# Nanobody replacements against a bacterial acylphosphatase

The target is an acylphosphatase from unclassified Bdellovibrionales: MKTTQYLLVYGRVQGVGFRYFTRNSAIHLGVTGWVRNLHDGRVELVAHGLPEILIKFKELLRRGPASAKVSSIEVQVVVTEQSMKEFEIREDGEALCLKK

The starting binder is a nanobody, numbered sequentially along its chain: QVQLVESGGGLVQAGGSLRLSCGASGTSISPYSMGWYRQASGKQRELVASILSEYLMYYADSVKGRFTISRDNAKNTVYLQMNSLKPEDTAVYYCKAERRRGGQTTDYWGQGTQVTVSS

A model of the two together, with the target as the first chain:
């Protein structure tokens, strides 16, 4: 059963090829969703796939491309009413989630 | 100026349902991230549900499958439909509106509505 996860990636993760690395990793693993830069320096993404595949995907993100330094990744399981068929890079924006 | 007012709380038996409403005045809720928090007596306030986008919602594990958050921008209102209520759901429920713009965060909180679930 596939799940949807909302991720916030912290560290030196903008201007280092991180969004392209993320999309390429997602395509390789069959993960759908999207990724974007946030105006506060974080990277925000939604990933949809099998739980075991999402574990591998997050492991790849923690390593990142050579220029990146990922300090942490926050993860929330979320509910979606929208079918996601691809993995796209979206326009920069403000974080969607409320602070816990 | 800006006010969030919760309503719809009350006393209900376990297994029952309630629908909370959060009406906003002084601003449109359209640009805000909206959510519901709750605080049981003697405990920290916790996030229960939030609308991340039109099609993407977060729910705490304790309420998944039982609670549904929604918004009606035309009525400037956010709802929390609470089904299959348990005594553990007893708390004051608060509506929050949060907006980030240009590195600044603006928060508004309602005053809360009491929900009491008896066994």
């Amino acid at each position: 059963m596939k799940t949807t996860q909302y991720l916030l990636v912290y560290g030196r993760v903008q201007g280092v090829g991180f969004r392209y690395f993320t999309r390429n990793s997602a395509i390789h693993l069959g993960v759908t969703g999207w990724v974007r830069n946030l105006h506060d320096g974080r990277v925000e993404l939604v990933a949809h796939g099998l739980p075991e595949i999402l574990i591998k995907f997050k492991e790849l993100l923690r390593r990142g491309p050579a220029s990146a330094k990922v300090s942490s990744i926050e993860v929330q399981v979320v509910v979606t009413e929208q079918s996601m068929k691809e993995f796209e890079i979206r326009e920069d924006g403000e974080a969607l989630c409320l602070k816990k | 100026q800006v006010q969030l007012v919760e309503s719809g709380g009350g006393l209900v038996q376990a297994g029952g349902s309630l629908r909370l409403s959060c009406g906003a005045s002084g601003t449109s809720i359209s640009p805000y991230s909206m959510g519901w928090y709750r605080q049981a007596s003697g405990k920290q306030r916790e996030l229960v549900a939030s609308i991340l986008s039109e099609y993407l919602m977060y729910y705490a594990d304790s309420v998944k499958g039982r609670f549904t958050i929604s918004r009606d921008n035309a009525k400037n209102t956010v709802y929390l439909q609470m089904n299959s209520l348990k005594p553990e759901d007893t708390a004051v429920y608060y509506c929050k509106a949060e907006r980030r713009r240009g590195g600044q965060t603006t928060d508004y909180w309602g005053q809360g509505t009491q929900v009491t679930v008896s066994s």

The site combines target strand residues, including Y6, R36, R42 and R90, with loops around D40, V79 and the tail from E94 to K100. The binder approaches mainly through CDR2 and CDR3. All structures and binding outcomes here are predictions, with no experiment behind them. Each variant is built on the incumbent, the best design so far.

## L52->T

The binder bearing L52->T in CDR2 is predicted to stick better than the starting design. Leucine lies against target Y6, L96 and C97, while the smaller threonine meets L96 and L98. Binder S33 and S50 gain hydrogen bonds to the tail's backbone, and binder E54 pairs with target R90, although some other contacts disappear. A compact side chain may let the tail settle closer. T52 is carried forward.

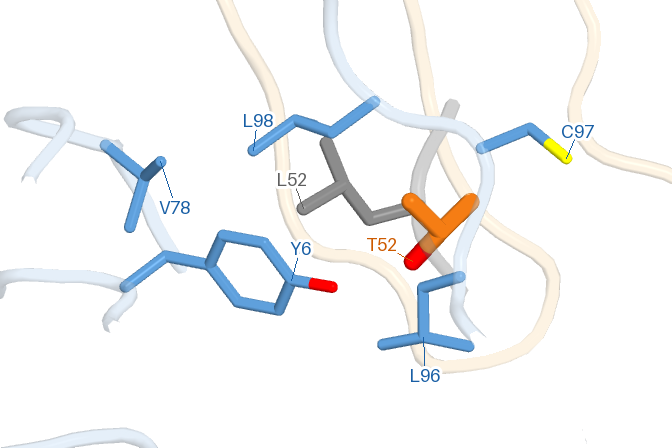
L52->T near target Y6, L96, C97 and L98, with the old side chain gray, the new one orange and target residues blue. Only one of the repeated predictions is pictured each time, with dashes for its possible hydrogen bonds; only those that persist from model to model count as bonds in the text.

## Y58->F and G103->F

Together, Y58->F in CDR2 and G103->F in CDR3 help predicted binding. Losing its hydroxyl, residue 58 keeps target K99 but loses L98. Where glycine only grazed target E94, F103 rests against target D40. The added surface may help, but neither replacement is tested alone. Both join the incumbent.

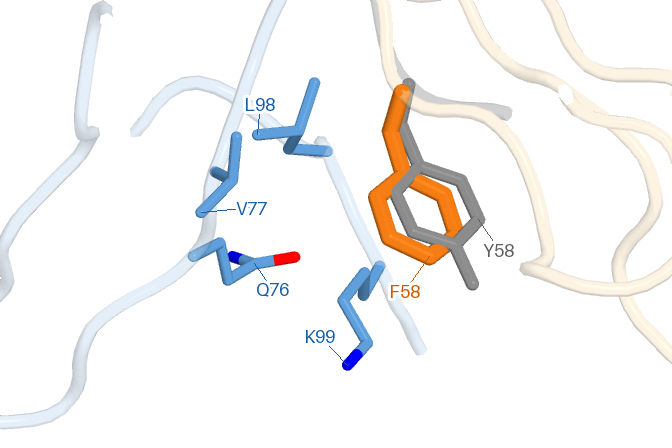
Y58->F beside target Q76, V77, L98 and K99.

## R101->S

R101->S in CDR3 is classed as neutral for predicted affinity. Both side chains merely brush target E94, so the arginine's charge seems to contribute little. The incumbent stays.

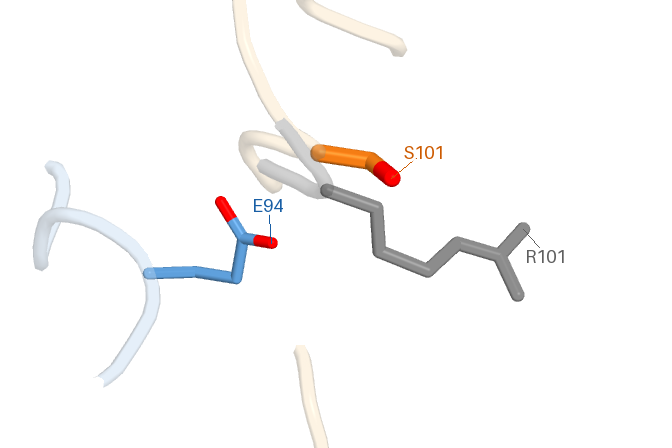
R101->S near target E94.

## R100->Q

With R100->Q in CDR3, the binder is expected to hold the target better than the incumbent. Arginine forms a salt bridge with target D40 but also brings positive charge close to target R42. Neutral glutamine, whose amide both donates and accepts hydrogen bonds, bonds to both residues. It probably suits this mixed pair by avoiding the repulsion. Q100 is kept.

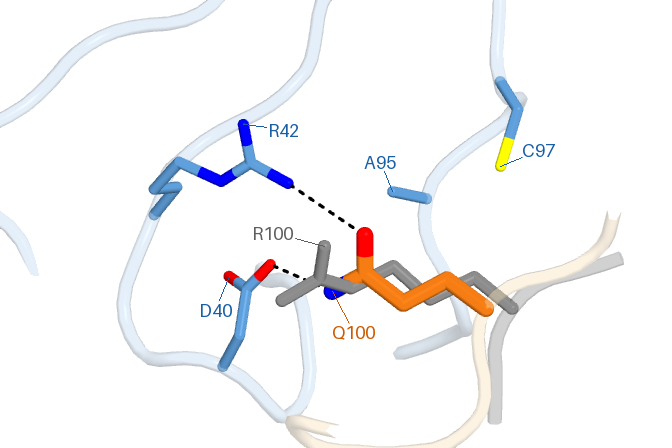
R100->Q among target D40, R42, A95 and C97.

## S53->P and G102->I

Combining S53->P in CDR2 with G102->I in CDR3 severely hurts modelled binding. Residue 53 hardly reaches target L96 either way. Isoleucine meets target H39 but loses glycine's backbone hydrogen bond to target E94, and binder Q100 and F103 both let go of target D40. Either proline's rigidity or the loss of glycine's flexibility could distort a loop. The pair is dropped.

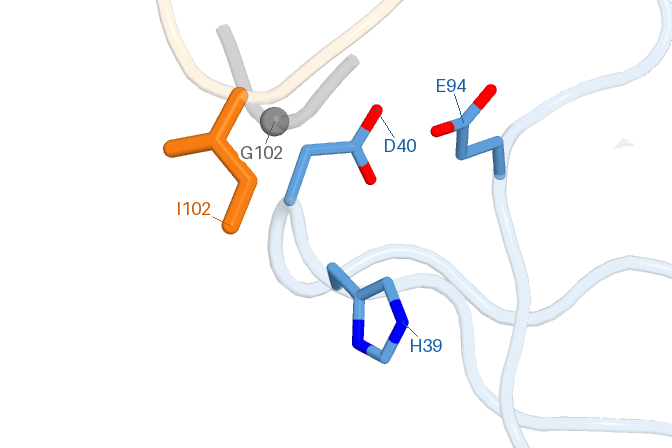
G102->I near target H39, D40 and E94.

## Y59->T and G102->Y

The variant with Y59->T in CDR2 and G102->Y is classed as lowering predicted affinity. Y102 keeps the backbone bond to target E94 and adds contact with H39, while the short T59 gives up tyrosine's packing against target V79. That lost hydrophobic contact is a plausible cause, though replacing the glycine may also cost something. Neither is retained.

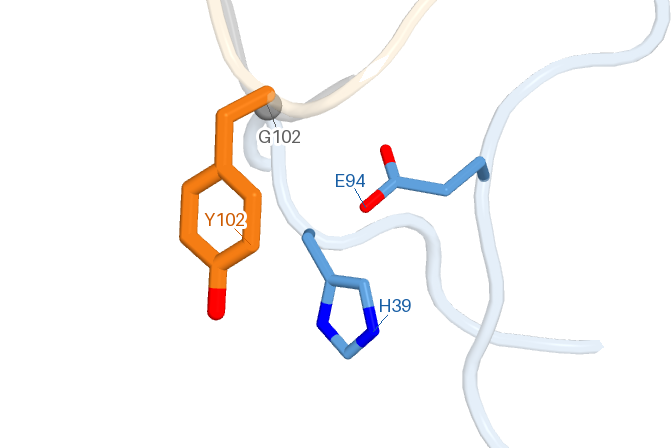
G102->Y beside target H39 and E94.

## S53->M

The binder bearing S53->M is predicted to stick about as well as the incumbent. Methionine, like serine, only skims target L96, so its extra length apparently finds little to grip. S53 remains.

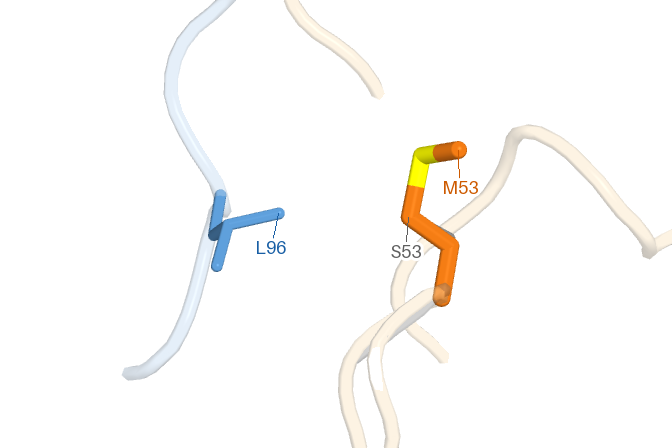
S53->M near target L96.

## T52->I and F58->S

In CDR2, T52->I with F58->S greatly hurts predicted binding. In the incumbent, T52 contacts target L96 and L98, and F58 contacts target L98 and K100. The variant has no reliably modelled binding arrangement, so its contacts cannot be read. Enlarging residue 52 or removing the aromatic ring could each unsettle the tail. The incumbent stands.

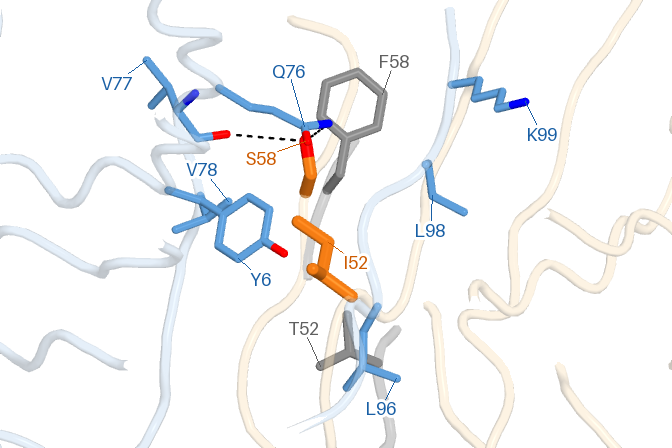
T52->I and F58->S, with target Y6, Q76, V78, L96, L98 and K99.

## S33->Y and Y59->W

Pairing S33->Y in CDR1 with Y59->W is classed as sharply reducing predicted affinity. Y33 still touches target C97 but lacks serine's hydrogen bond to its backbone, while W59 stays on target V79. Binder L56 also loses target V46, and binder F58 loses target L98. The larger rings may push the partners out of register, though their effects cannot be separated. Both are discarded.

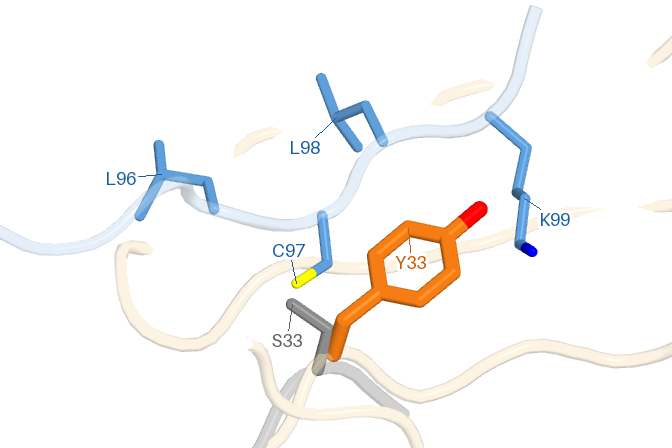
S33->Y beside target L96, C97, L98 and K99.

## E54->M and M57->F

With E54->M and M57->F in CDR2, the binder is expected to hold less well than the incumbent. Methionine lies against target W34 and L96 but cannot make glutamate's salt bridges to R36 and R90. F57 preserves the backbone hydrogen bond to target V79 and adds contact with E81, while binder Y59 loses V79. The missing charge is a likely, but unisolated, cause. The pair is set aside.

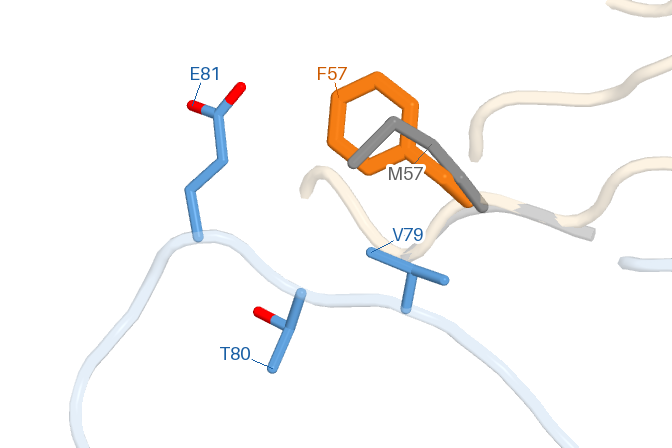
M57->F beside target V79, T80 and E81.

## S50->G

S50->G in CDR2 neither helps nor hurts computed binding. Both residues make only glancing contact with target L98 here, and nearby gains and losses along the tail may cancel. S50 stays.

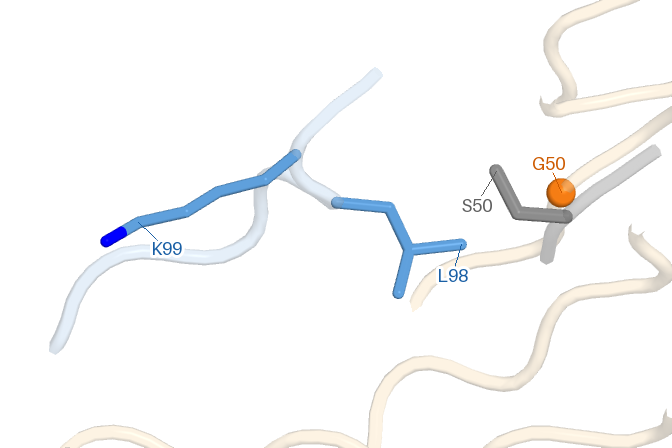
S50->G near target L98 and K99.

## R101->K

R101->K is classed as leaving predicted affinity about the same. Lysine sits more firmly against target E94 than arginine does, but forms no salt bridge. Together with the serine variant, this suggests a tolerant position. R101 remains.

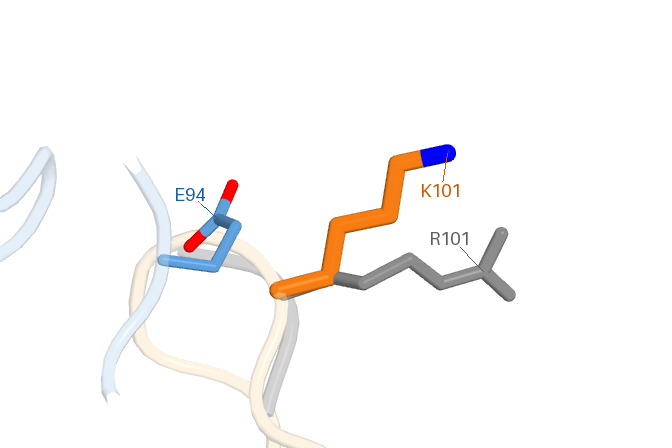
R101->K beside target E94.

## T52->M

The binder bearing T52->M is predicted to stick worse than the incumbent. Methionine keeps target L96 but trades L98 for Y6, resembling the original leucine. Binder L56 loses target Y6 and binder E54 loses target L96, despite new hydrogen bonds elsewhere. A long side chain here seems to crowd out its neighbors. T52 stays.

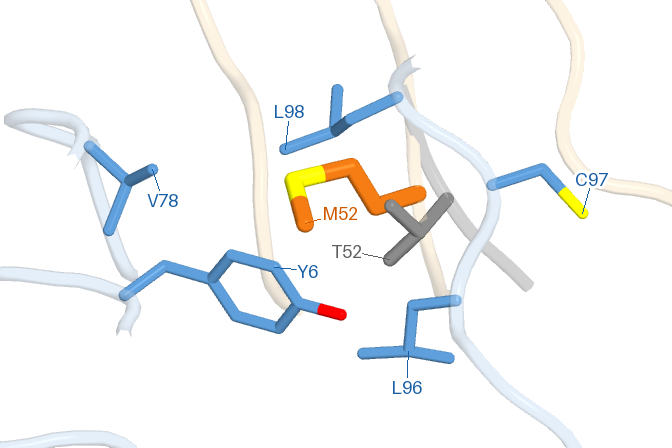
T52->M among target Y6, V78, L96, C97 and L98.

## Q100->K

Q100->K hurts modelled binding. Lysine touches target C97, but gives up glutamine's hydrogen bonds to D40 and R42 and returns positive charge beside R42. As with arginine, repulsion is a likely cost. Q100 is retained.

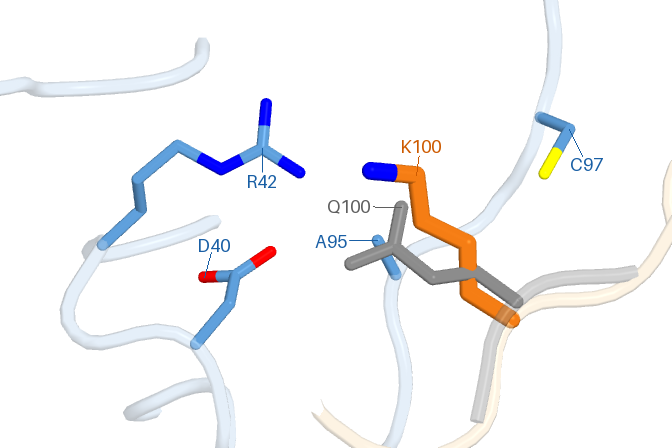
Q100->K among target D40, R42, A95 and C97.

## E98->I

E98->I in CDR3 is classed as enhancing predicted affinity. Glutamate contacts target C97, whereas isoleucine contacts both C97 and target K100. Binder Y37, in the framework, gains a hydrogen bond to that lysine's backbone, and binder K96 packs against it. A nonpolar side chain plausibly fits the cysteine and the lysine's hydrocarbon stem better. I98 joins the incumbent.

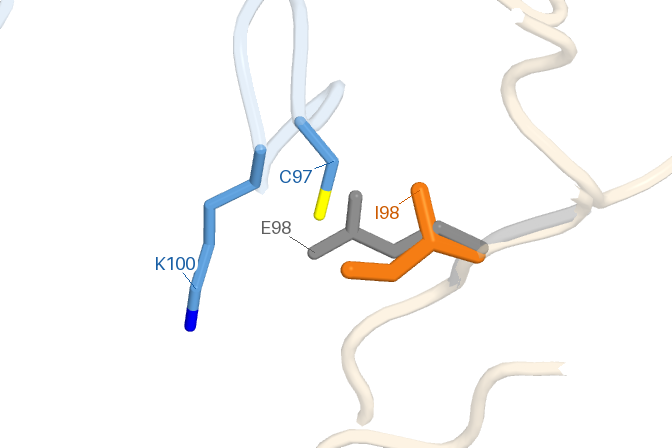
E98->I beside target C97 and K100.

## E54->D

With E54->D, the binder is expected to hold about as well as the incumbent. The shorter aspartate loses the salt bridge to target R36 but keeps the one to R90 and the contact with L96. One bridge may be enough. E54 stays.

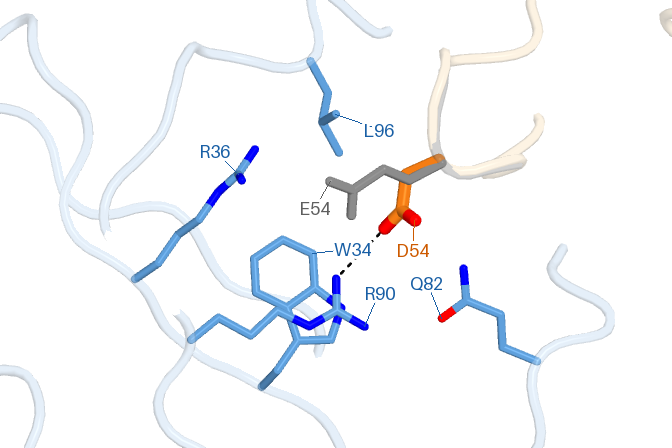
E54->D among target W34, R36, Q82, R90 and L96.

## The final design

The best design carries L52->T, Y58->F, E98->I, R100->Q and G103->F. It is predicted to bind far better than the start, with a confidently modelled interface.

Its sequence is: QVQLVESGGGLVQAGGSLRLSCGASGTSISPYSMGWYRQASGKQRELVASITSEYLMFYADSVKGRFTISRDNAKNTVYLQMNSLKPEDTAVYYCKAIRQRGFQTTDYWGQGTQVTVSS

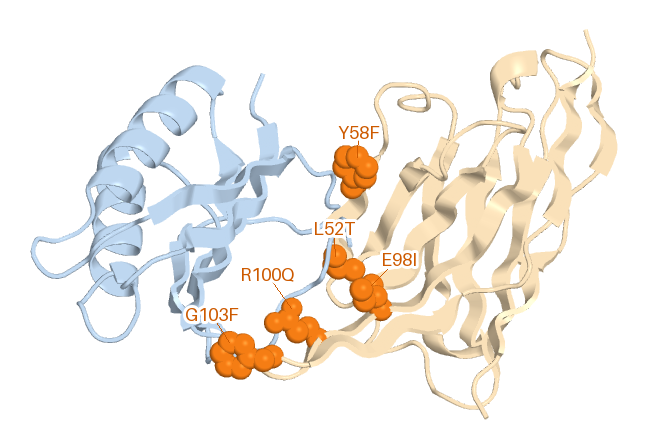
The final complex, with the target pale blue, the binder pale orange and side chains that differ from the start as orange spheres.

## What this target wants from a binder

The predictions favor a close fit along the target's tail, from L96 to K100. Binder S33, Y37, S50 and K96 hydrogen-bond to its backbone, while a compact T52, an aromatic F58 and a nonpolar I98 pack against it.

Around the tail, they favor a neutral amide at binder position 100 for target D40 and R42, and an acid at binder 54 near target R90. Binder L56 covers target Y6, V46 and L96, binder M57 and Y59 hold target V79, and binder G102 and F103 reach target E94 and D40. The individual value of these last contacts is less certain. Binder positions 50, 53 and 101 tolerate the single replacements tried.

The predictions argue against long side chains at binder 52 and positive charge at binder 100. Bulk at 33, proline at 53, loss of the acid at 54, changes to the rings at 58 or 59 beyond Y58->F, and replacement of G102 also warrant caution, though each fares poorly only in a paired variant and is never tested alone.